# Mutating a minibinder against Mycobacterium MbtA

The target is the salicyl-AMP ligase and salicyl-S-ArCP synthetase MbtA from Mycobacterium.

Target sequence: MVTGRVKDVICRAGETIAASDLEEQLLSHPAIFSAAAVGLPDQYLGEKICAAVVFAGAPITLAELNGYLDRRGVAAHTRPDQLVAMPALPTTPIGKIDKRAIVRQLGIATGPVTTQRCH

Starting binder sequence: GNNPEDNILLLIPADPKIKTKKKAEKYLLKELRKWLKKYGVEGKYKPSYPIFKDEGQFFALFTLVPLPQ

Co-folded model of the target and the binder:
């Protein structure tokens, strides 16, 4: 649950998506134990939707997740563009999911610093 | 070719007490093996390990590519 006072939204290709709506759909999948939906900067979309998850059982791929969401009738614009597994989602000192940390870490991992060639 | 939607992306933090990249690499490879075993997934990862730091802690982003057959 976000703060409850500030909307947690992702603006993808000009469309506003409530992160909580996507998170509810993600948590409906039996393979997903916990989930956070975040917006990451994207050159073409403005923001891309990233689902950061801890798996409950056998992992699923992005293709499998989006097939599931399609069968549930979830609108195409609310489906994640990226799925990233973590052993645990980062939390604040009071135990809430720390979306700022998720966005920062994924931005570093997929940003210009992480795109250099490795030999 | 390979469809990226078929890959598994896995972000693993190193123990925050680890101070050197060399020790972080050893730790993160061990954690990757534990994760693969825990979830029963047999996959590939890239030979290079793009390890990065955030607020003094090392991380790795692994790409697990499906094995043929």

All structures and binding effects described here are computed predictions, with no experimental test behind them.

## 1. N7->D/Y39->F

With N7->D/Y39->F, predicted binding is essentially unchanged, and the starting design remains the parent sequence. Binder position 7 only grazes target T61 in either form. Phenylalanine at 39 lacks the hydroxyl that hydrogen-bonds to the backbone of target F55, but still rests against target F55, G57 and P59, suggesting that this bond is dispensable.

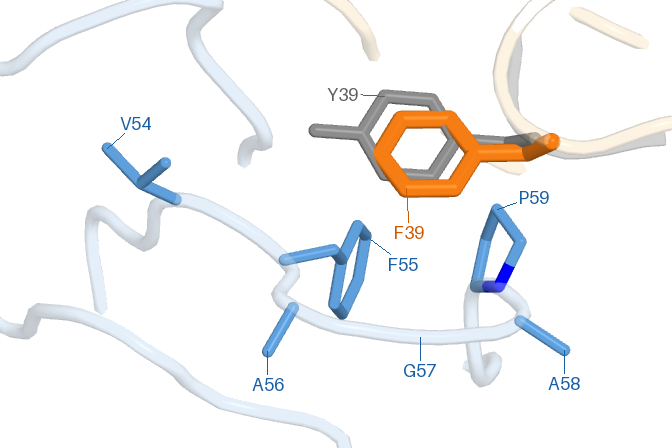
Y39->F beside target V54 through P59, with the old side chain gray, the new one orange and the target blue. Throughout, dashed lines are the polar contacts of just the one model drawn; the description keeps to bonds found in a majority of the models.

## 2. S48->T/E55->R

The modelled interface improves with S48->T/E55->R, which becomes the parent sequence. Binder loop residue E55 formed a salt bridge with target R104, whereas R55 lies against it, bringing like charges together. Strand position 48 has no persistent target contact before or after. These contacts do not explain the gain, and neither mutation can be credited alone.

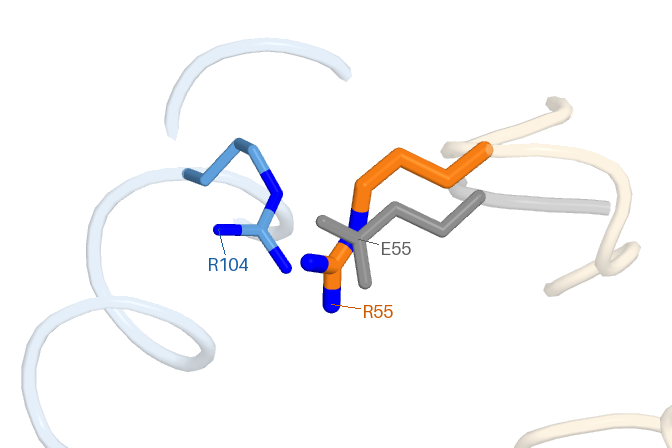
E55->R next to target R104.

## 3. N7->S/I8->R/D54->Q

N7->S/I8->R/D54->Q makes predicted binding much weaker and is discarded. Binder I8 sat against target P59, but arginine only brushes that region, and S7 loses the faint touch on target T61. At binder strand position 54, glutamine trades the salt bridge with target R104 for a backbone hydrogen bond and loses target Q105. Binder E5 also lets go of the backbone of target L62 and A63. Any of these losses may contribute.

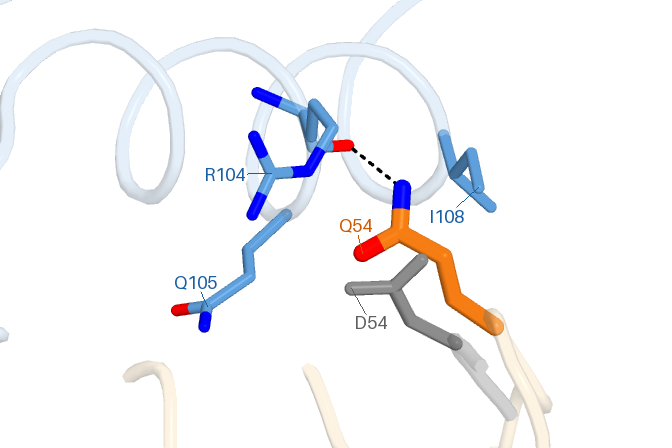
D54->Q with target R104, Q105 and I108.

## 4. L9->V/V41->L/L61->V

The predicted effect of L9->V/V41->L/L61->V is neutral, so the parent sequence stays. In the binder's first strand, V9 gives up target Q82 but keeps target V84 and the backbone hydrogen bond to A85. Binder L41 still meets target P59, and binder V61 still meets target A109. These nonpolar positions appear to allow some variation in size.

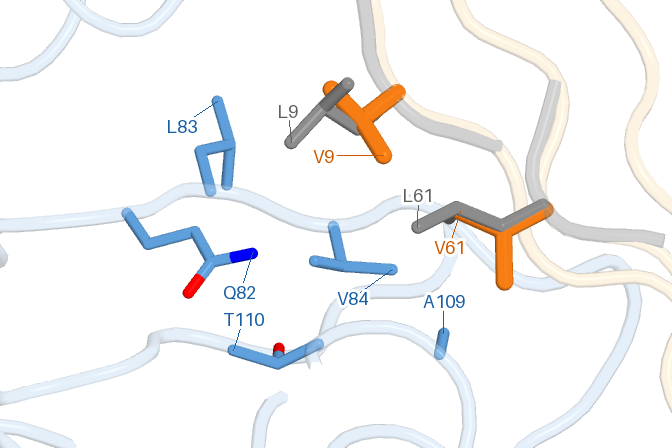
L9->V and L61->V with target Q82, L83, V84, A109 and T110.

## 5. Y39->F/F59->Y

Y39->F/F59->Y leaves the modelled interface about as good as before and is not kept. Binder position 39 again loses its hydrogen bond while retaining its ring contacts. In the binder's third strand, Y59 adds a hydrogen bond to target Q105, which phenylalanine already touched. An exposed hydrogen bond may bring little, since both partners could otherwise bond to water.

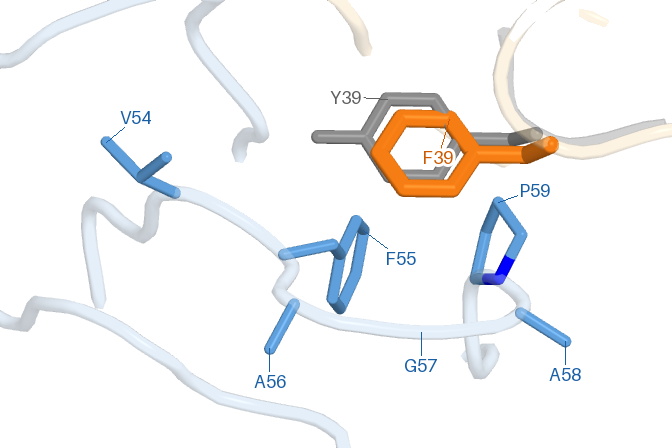
Y39->F alongside target V54 through P59.

## 6. L9->R/L10->F/L11->F

Predicted binding is weaker with L9->R/L10->F/L11->F, and the parent sequence is retained. The binder's first strand keeps its backbone bonds to target A85. R9 loses target Q82, while F10 reaches target P87 and F11 reaches target Q105. Elsewhere, binder Y39, V41 and F52 each lose contact with a former partner. The bulkier strand may be nudging other parts of the binder out of place.

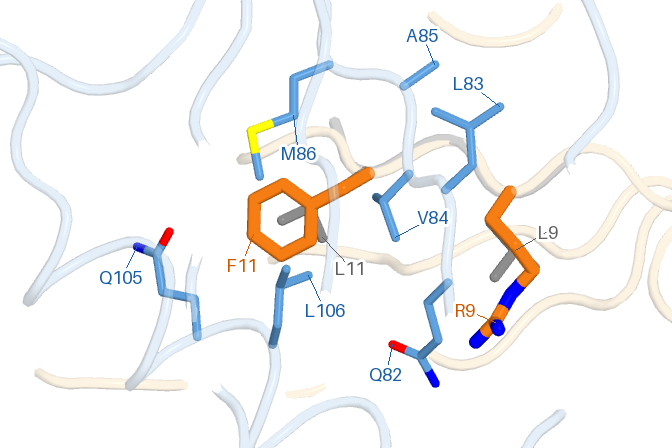
L11->F and L9->R with target Q82 through M86, Q105 and L106.

## 7. I12->K/P50->V/T63->I

I12->K/P50->V/T63->I gives stronger predicted binding and is adopted as the parent sequence. Binder K12 has less contact with target P87 than isoleucine did, but binder P13 now meets it. Binder Y39 shifts its hydrogen bond to the backbone of target G57. The new V50 only skims target A109, and I63 makes no lasting target contact. Both sit in binder strands, where valine and isoleucine are generally favorable and proline is disruptive, so a better-supported sheet is a plausible, unproven explanation.

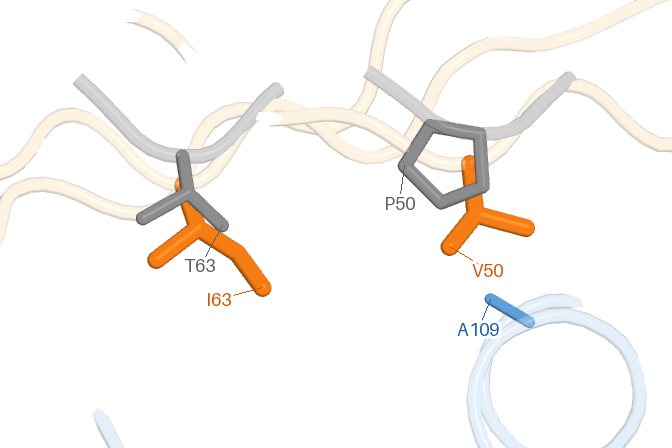
P50->V and T63->I, shown with target A109.

## 8. E5->F/L10->F

For E5->F/L10->F, the predicted effect is negligible, and the variant is set aside. Binder loop position 5 keeps its hydrogen bonds to target L62 and A63, which run between backbones and need no particular side chain. Binder F10 extends its contact from target A85 to M86 and P87. Its tolerance here suggests it was not the sole problem in variant 6.

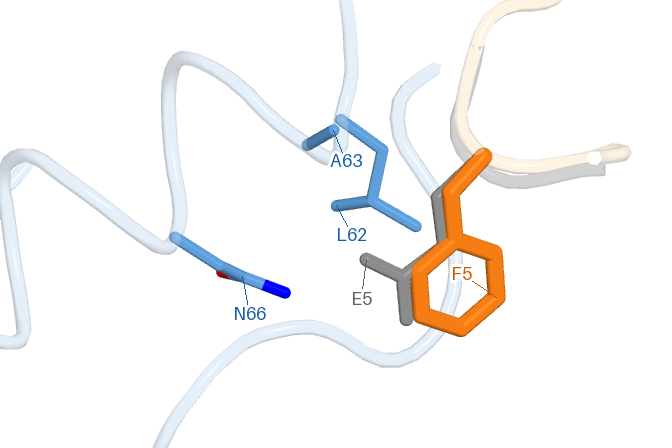
E5->F near target L62, A63 and N66.

## 9. D6->Y/R55->K

Predicted binding holds steady with D6->Y/R55->K, leaving the parent sequence in place. Binder loop residue D6 hardly reached target T61 and A63, whereas tyrosine settles against A63. Binder K55 keeps a positive charge against target R104, much as arginine did.

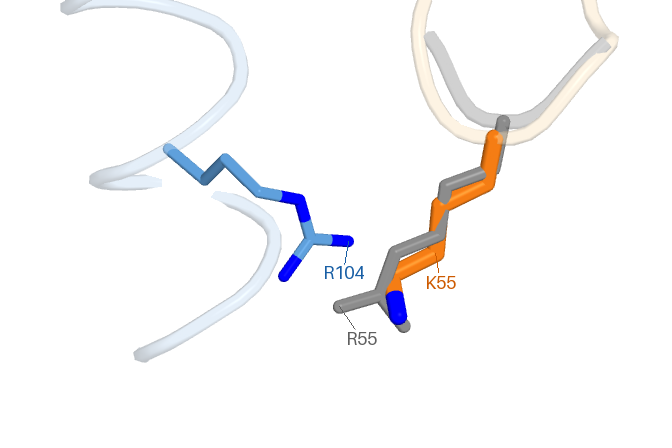
R55->K beside target R104.

## 10. F52->Y/D54->Q

The modelled interface deteriorates with F52->Y/D54->Q, so both mutations are dropped. In the binder's second strand, Y52 gains a hydrogen bond to the backbone of target Q105 but loses target A109. Binder Q54 loses the salt bridge to target R104 and the contacts with Q105 and I108. New hydrogen bonds may not repay the reduced coverage of this target helix. D54->Q recurs from variant 3, making it a suspect, though it is never tested alone.

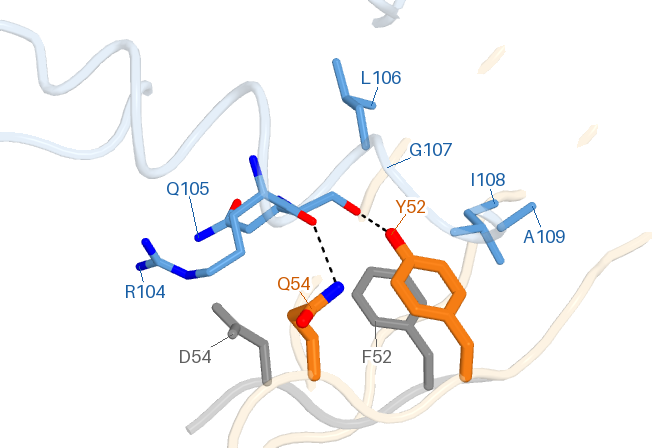
F52->Y and D54->Q along target R104 through A109.

## 11. D6->Y/L9->E/R55->G

D6->Y/L9->E/R55->G has little predicted effect and is not carried forward. Binder Y6 again meets target A63, and binder E9 preserves leucine's contacts while adding a hydrogen bond to target Q82. Binder G55 no longer touches target R104. Unless the other mutations compensate, arginine's contact is therefore unlikely to explain the gain in variant 2.

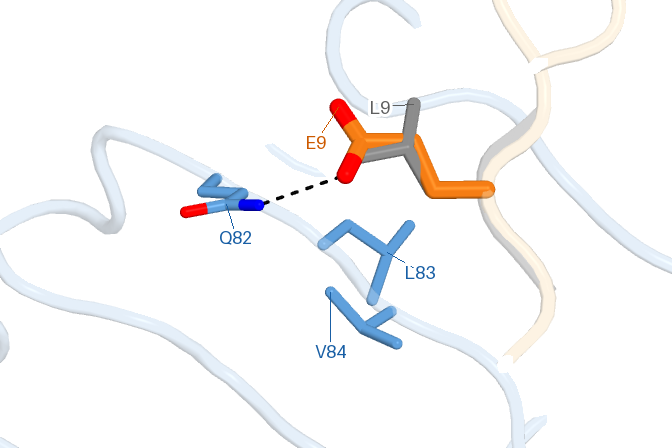
L9->E with target Q82, L83 and V84.

## 12. E5->M/V50->I/K53->D

The modelled interface neither improves nor deteriorates appreciably with E5->M/V50->I/K53->D, and the parent sequence stands. Binder M5 keeps the backbone bonds and additionally reaches target N66. Binder strand positions 50 and 53 remain at the fringes of target A109 and I108, respectively, which may be why even a charge reversal at 53 is tolerated.

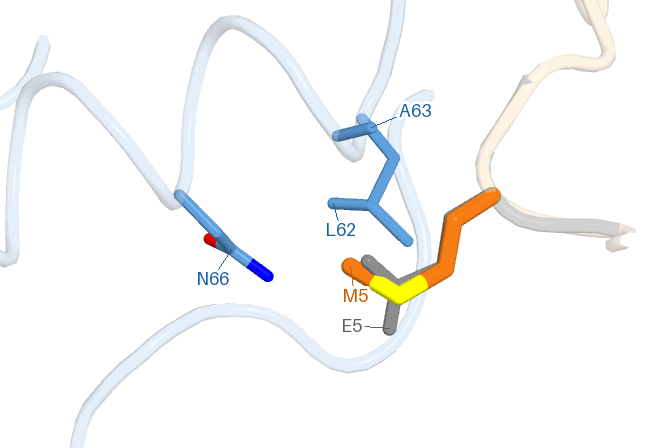
E5->M with target L62, A63 and N66.

## 13. P13->E/Y39->E/L61->R

The predicted effect of P13->E/Y39->E/L61->R is strongly negative, and the variant is rejected. In the parent sequence, binder P13 touches target P87, Y39 covers target G57 through P59, and L61 meets target A109. Placing charges at these largely nonpolar sites could be costly. However, the variant yields no reliable binding arrangement, so its contacts are unknown.

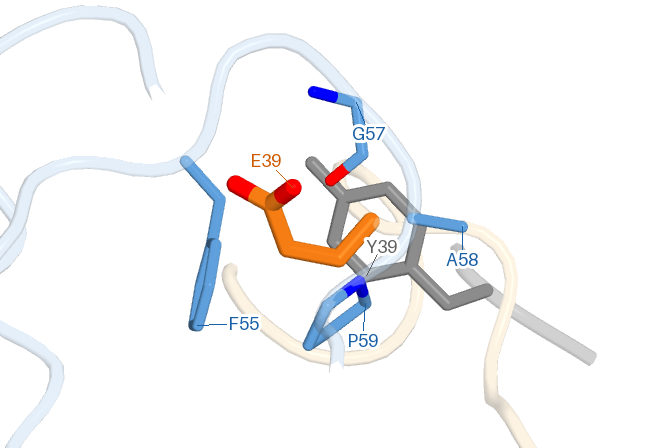
Y39->E, shown with target F55, G57, A58 and P59.

## 14. K12->I/D15->P/K30->R

With K12->I/D15->P/K30->R, predicted binding is stronger, and this variant takes over as the parent sequence. The restored binder I12 lies against target P87, a nonpolar pairing that lysine scarcely made, while binder P13 loses that contact. Binder L10 regains target M86, and binder W35 and Y39 regain their contact and hydrogen bond, respectively, with target F55. Binder P15, in a loop, and R30, in the helix, have no sustained target contact. Proline might stiffen the loop, but the contributions cannot be separated.

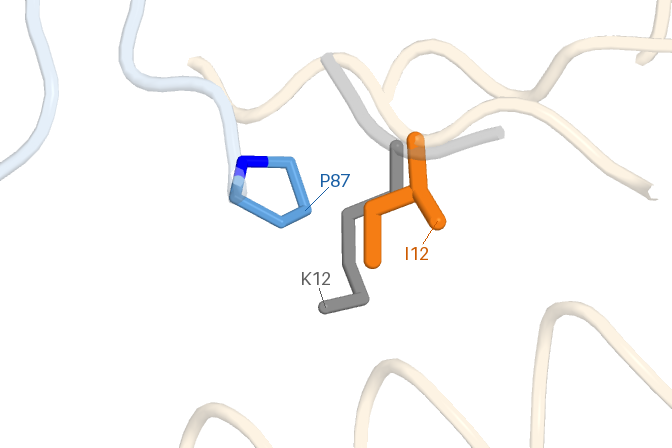
K12->I next to target P87.

## 15. Y39->R/D54->I/L61->F

Y39->R/D54->I/L61->F produces no clear change in predicted binding and is not retained. Binder R39 keeps the hydrogen bond to the backbone of target F55 and the contacts with G57 and P59. Binder I54 cannot form a salt bridge but covers target R104, Q105 and I108, and binder F61 spreads from target A109 to V84 and T110. The salt bridge thus seems replaceable, perhaps through added nonpolar contact.

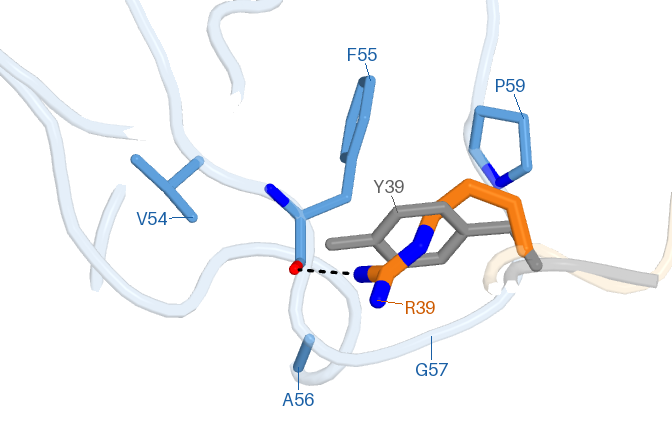
Y39->R with target V54 through G57 and P59.

## 16. P4->S/T48->S/F52->G

Predicted binding stays about level with P4->S/T48->S/F52->G, so the parent sequence is kept. Binder positions 4 and 48 remain without regular target contact. Glycine at binder position 52 removes a ring that lay across target Q105, I108 and A109, leaving a faint touch on I108. Binder L11 gains target Q105 and L106, and binder W35 gains target P87, which may offset the loss.

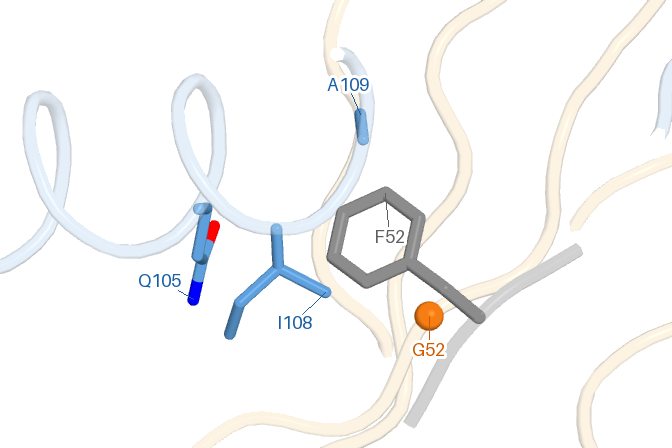
F52->G facing target Q105, I108 and A109.

## 17. I8->L/L11->F/Y39->I

The modelled interface deteriorates sharply with I8->L/L11->F/Y39->I, and the variant is abandoned. Binder position 8 moves from target T61 to P59, and binder I39 loses both its contact and its hydrogen bond with target F55. Binder F11 keeps its backbone bond and extends from target M86 to Q105, L106 and A109. As in variant 6, its broader contact accompanies weaker predicted binding, hinting at crowding without isolating the cause.

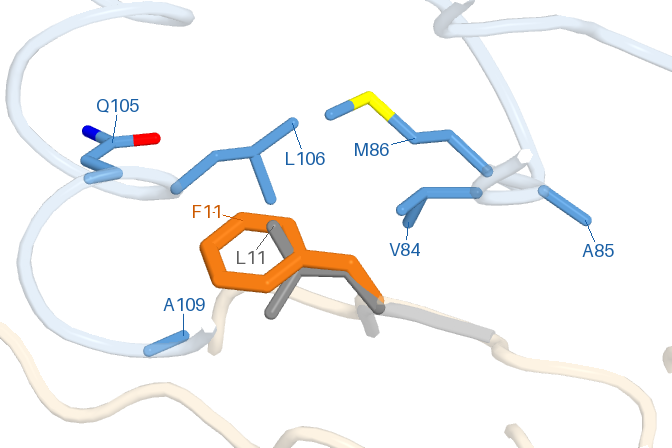
L11->F among target V84, A85, M86, Q105, L106 and A109.

## The resulting design

Variant 14 is the best overall, with a confidently modelled interface and much stronger predicted binding than the start. Its net mutations are D15->P/K30->R/S48->T/P50->V/E55->R/T63->I. Most lie away from direct contact, although binder R55 touches target R104 and binder V50 meets target T114 in the final model.

Final binder sequence: GNNPEDNILLLIPAPPKIKTKKKAEKYLLRELRKWLKKYGVEGKYKPTYVIFKDRGQFFALFILVPLPQ

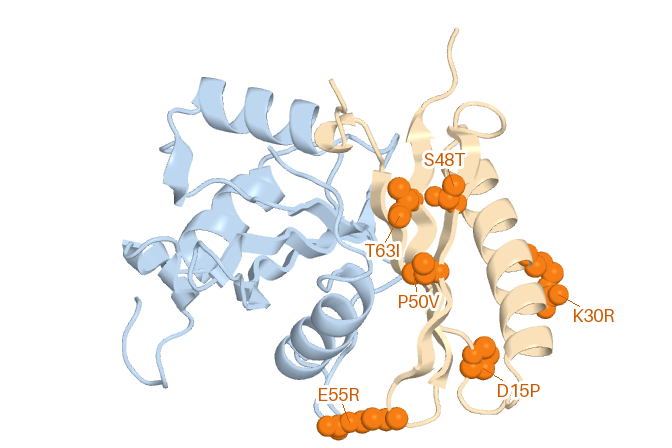
The final complex, with the target pale blue, the binder pale orange and side chains that differ from the start as orange spheres.

## What the predictions favor

The predictions favor a binder strand whose positions 9 and 11 hydrogen-bond to the backbone of target A85, with leucine at 11 against target M86 and isoleucine at 12 against target P87. Backbone bonds from binder position 5 to target L62 and A63 accept varied side chains, and positions 9 and 10 also allow some latitude.

At target F55 through P59, the models favor binder W35 with an aromatic residue at 39, where arginine is also tolerated. Along the target helix from R104 to A109, they accept aspartate or isoleucine at binder position 54, an aromatic residue at 59 and a nonpolar one at 61. Binder F52 covers this helix but appears dispensable, and position 55 needs no negative charge. The binder's sheet seems well served by V50 and I63.

The mutations most worth avoiding are L11->F, D54->Q and replacements of I8, each of which recurs in variants with weaker predicted binding. Y39->E, Y39->I, P13->E and L61->R also warrant caution. All are tested only in combination, so their individual costs remain uncertain.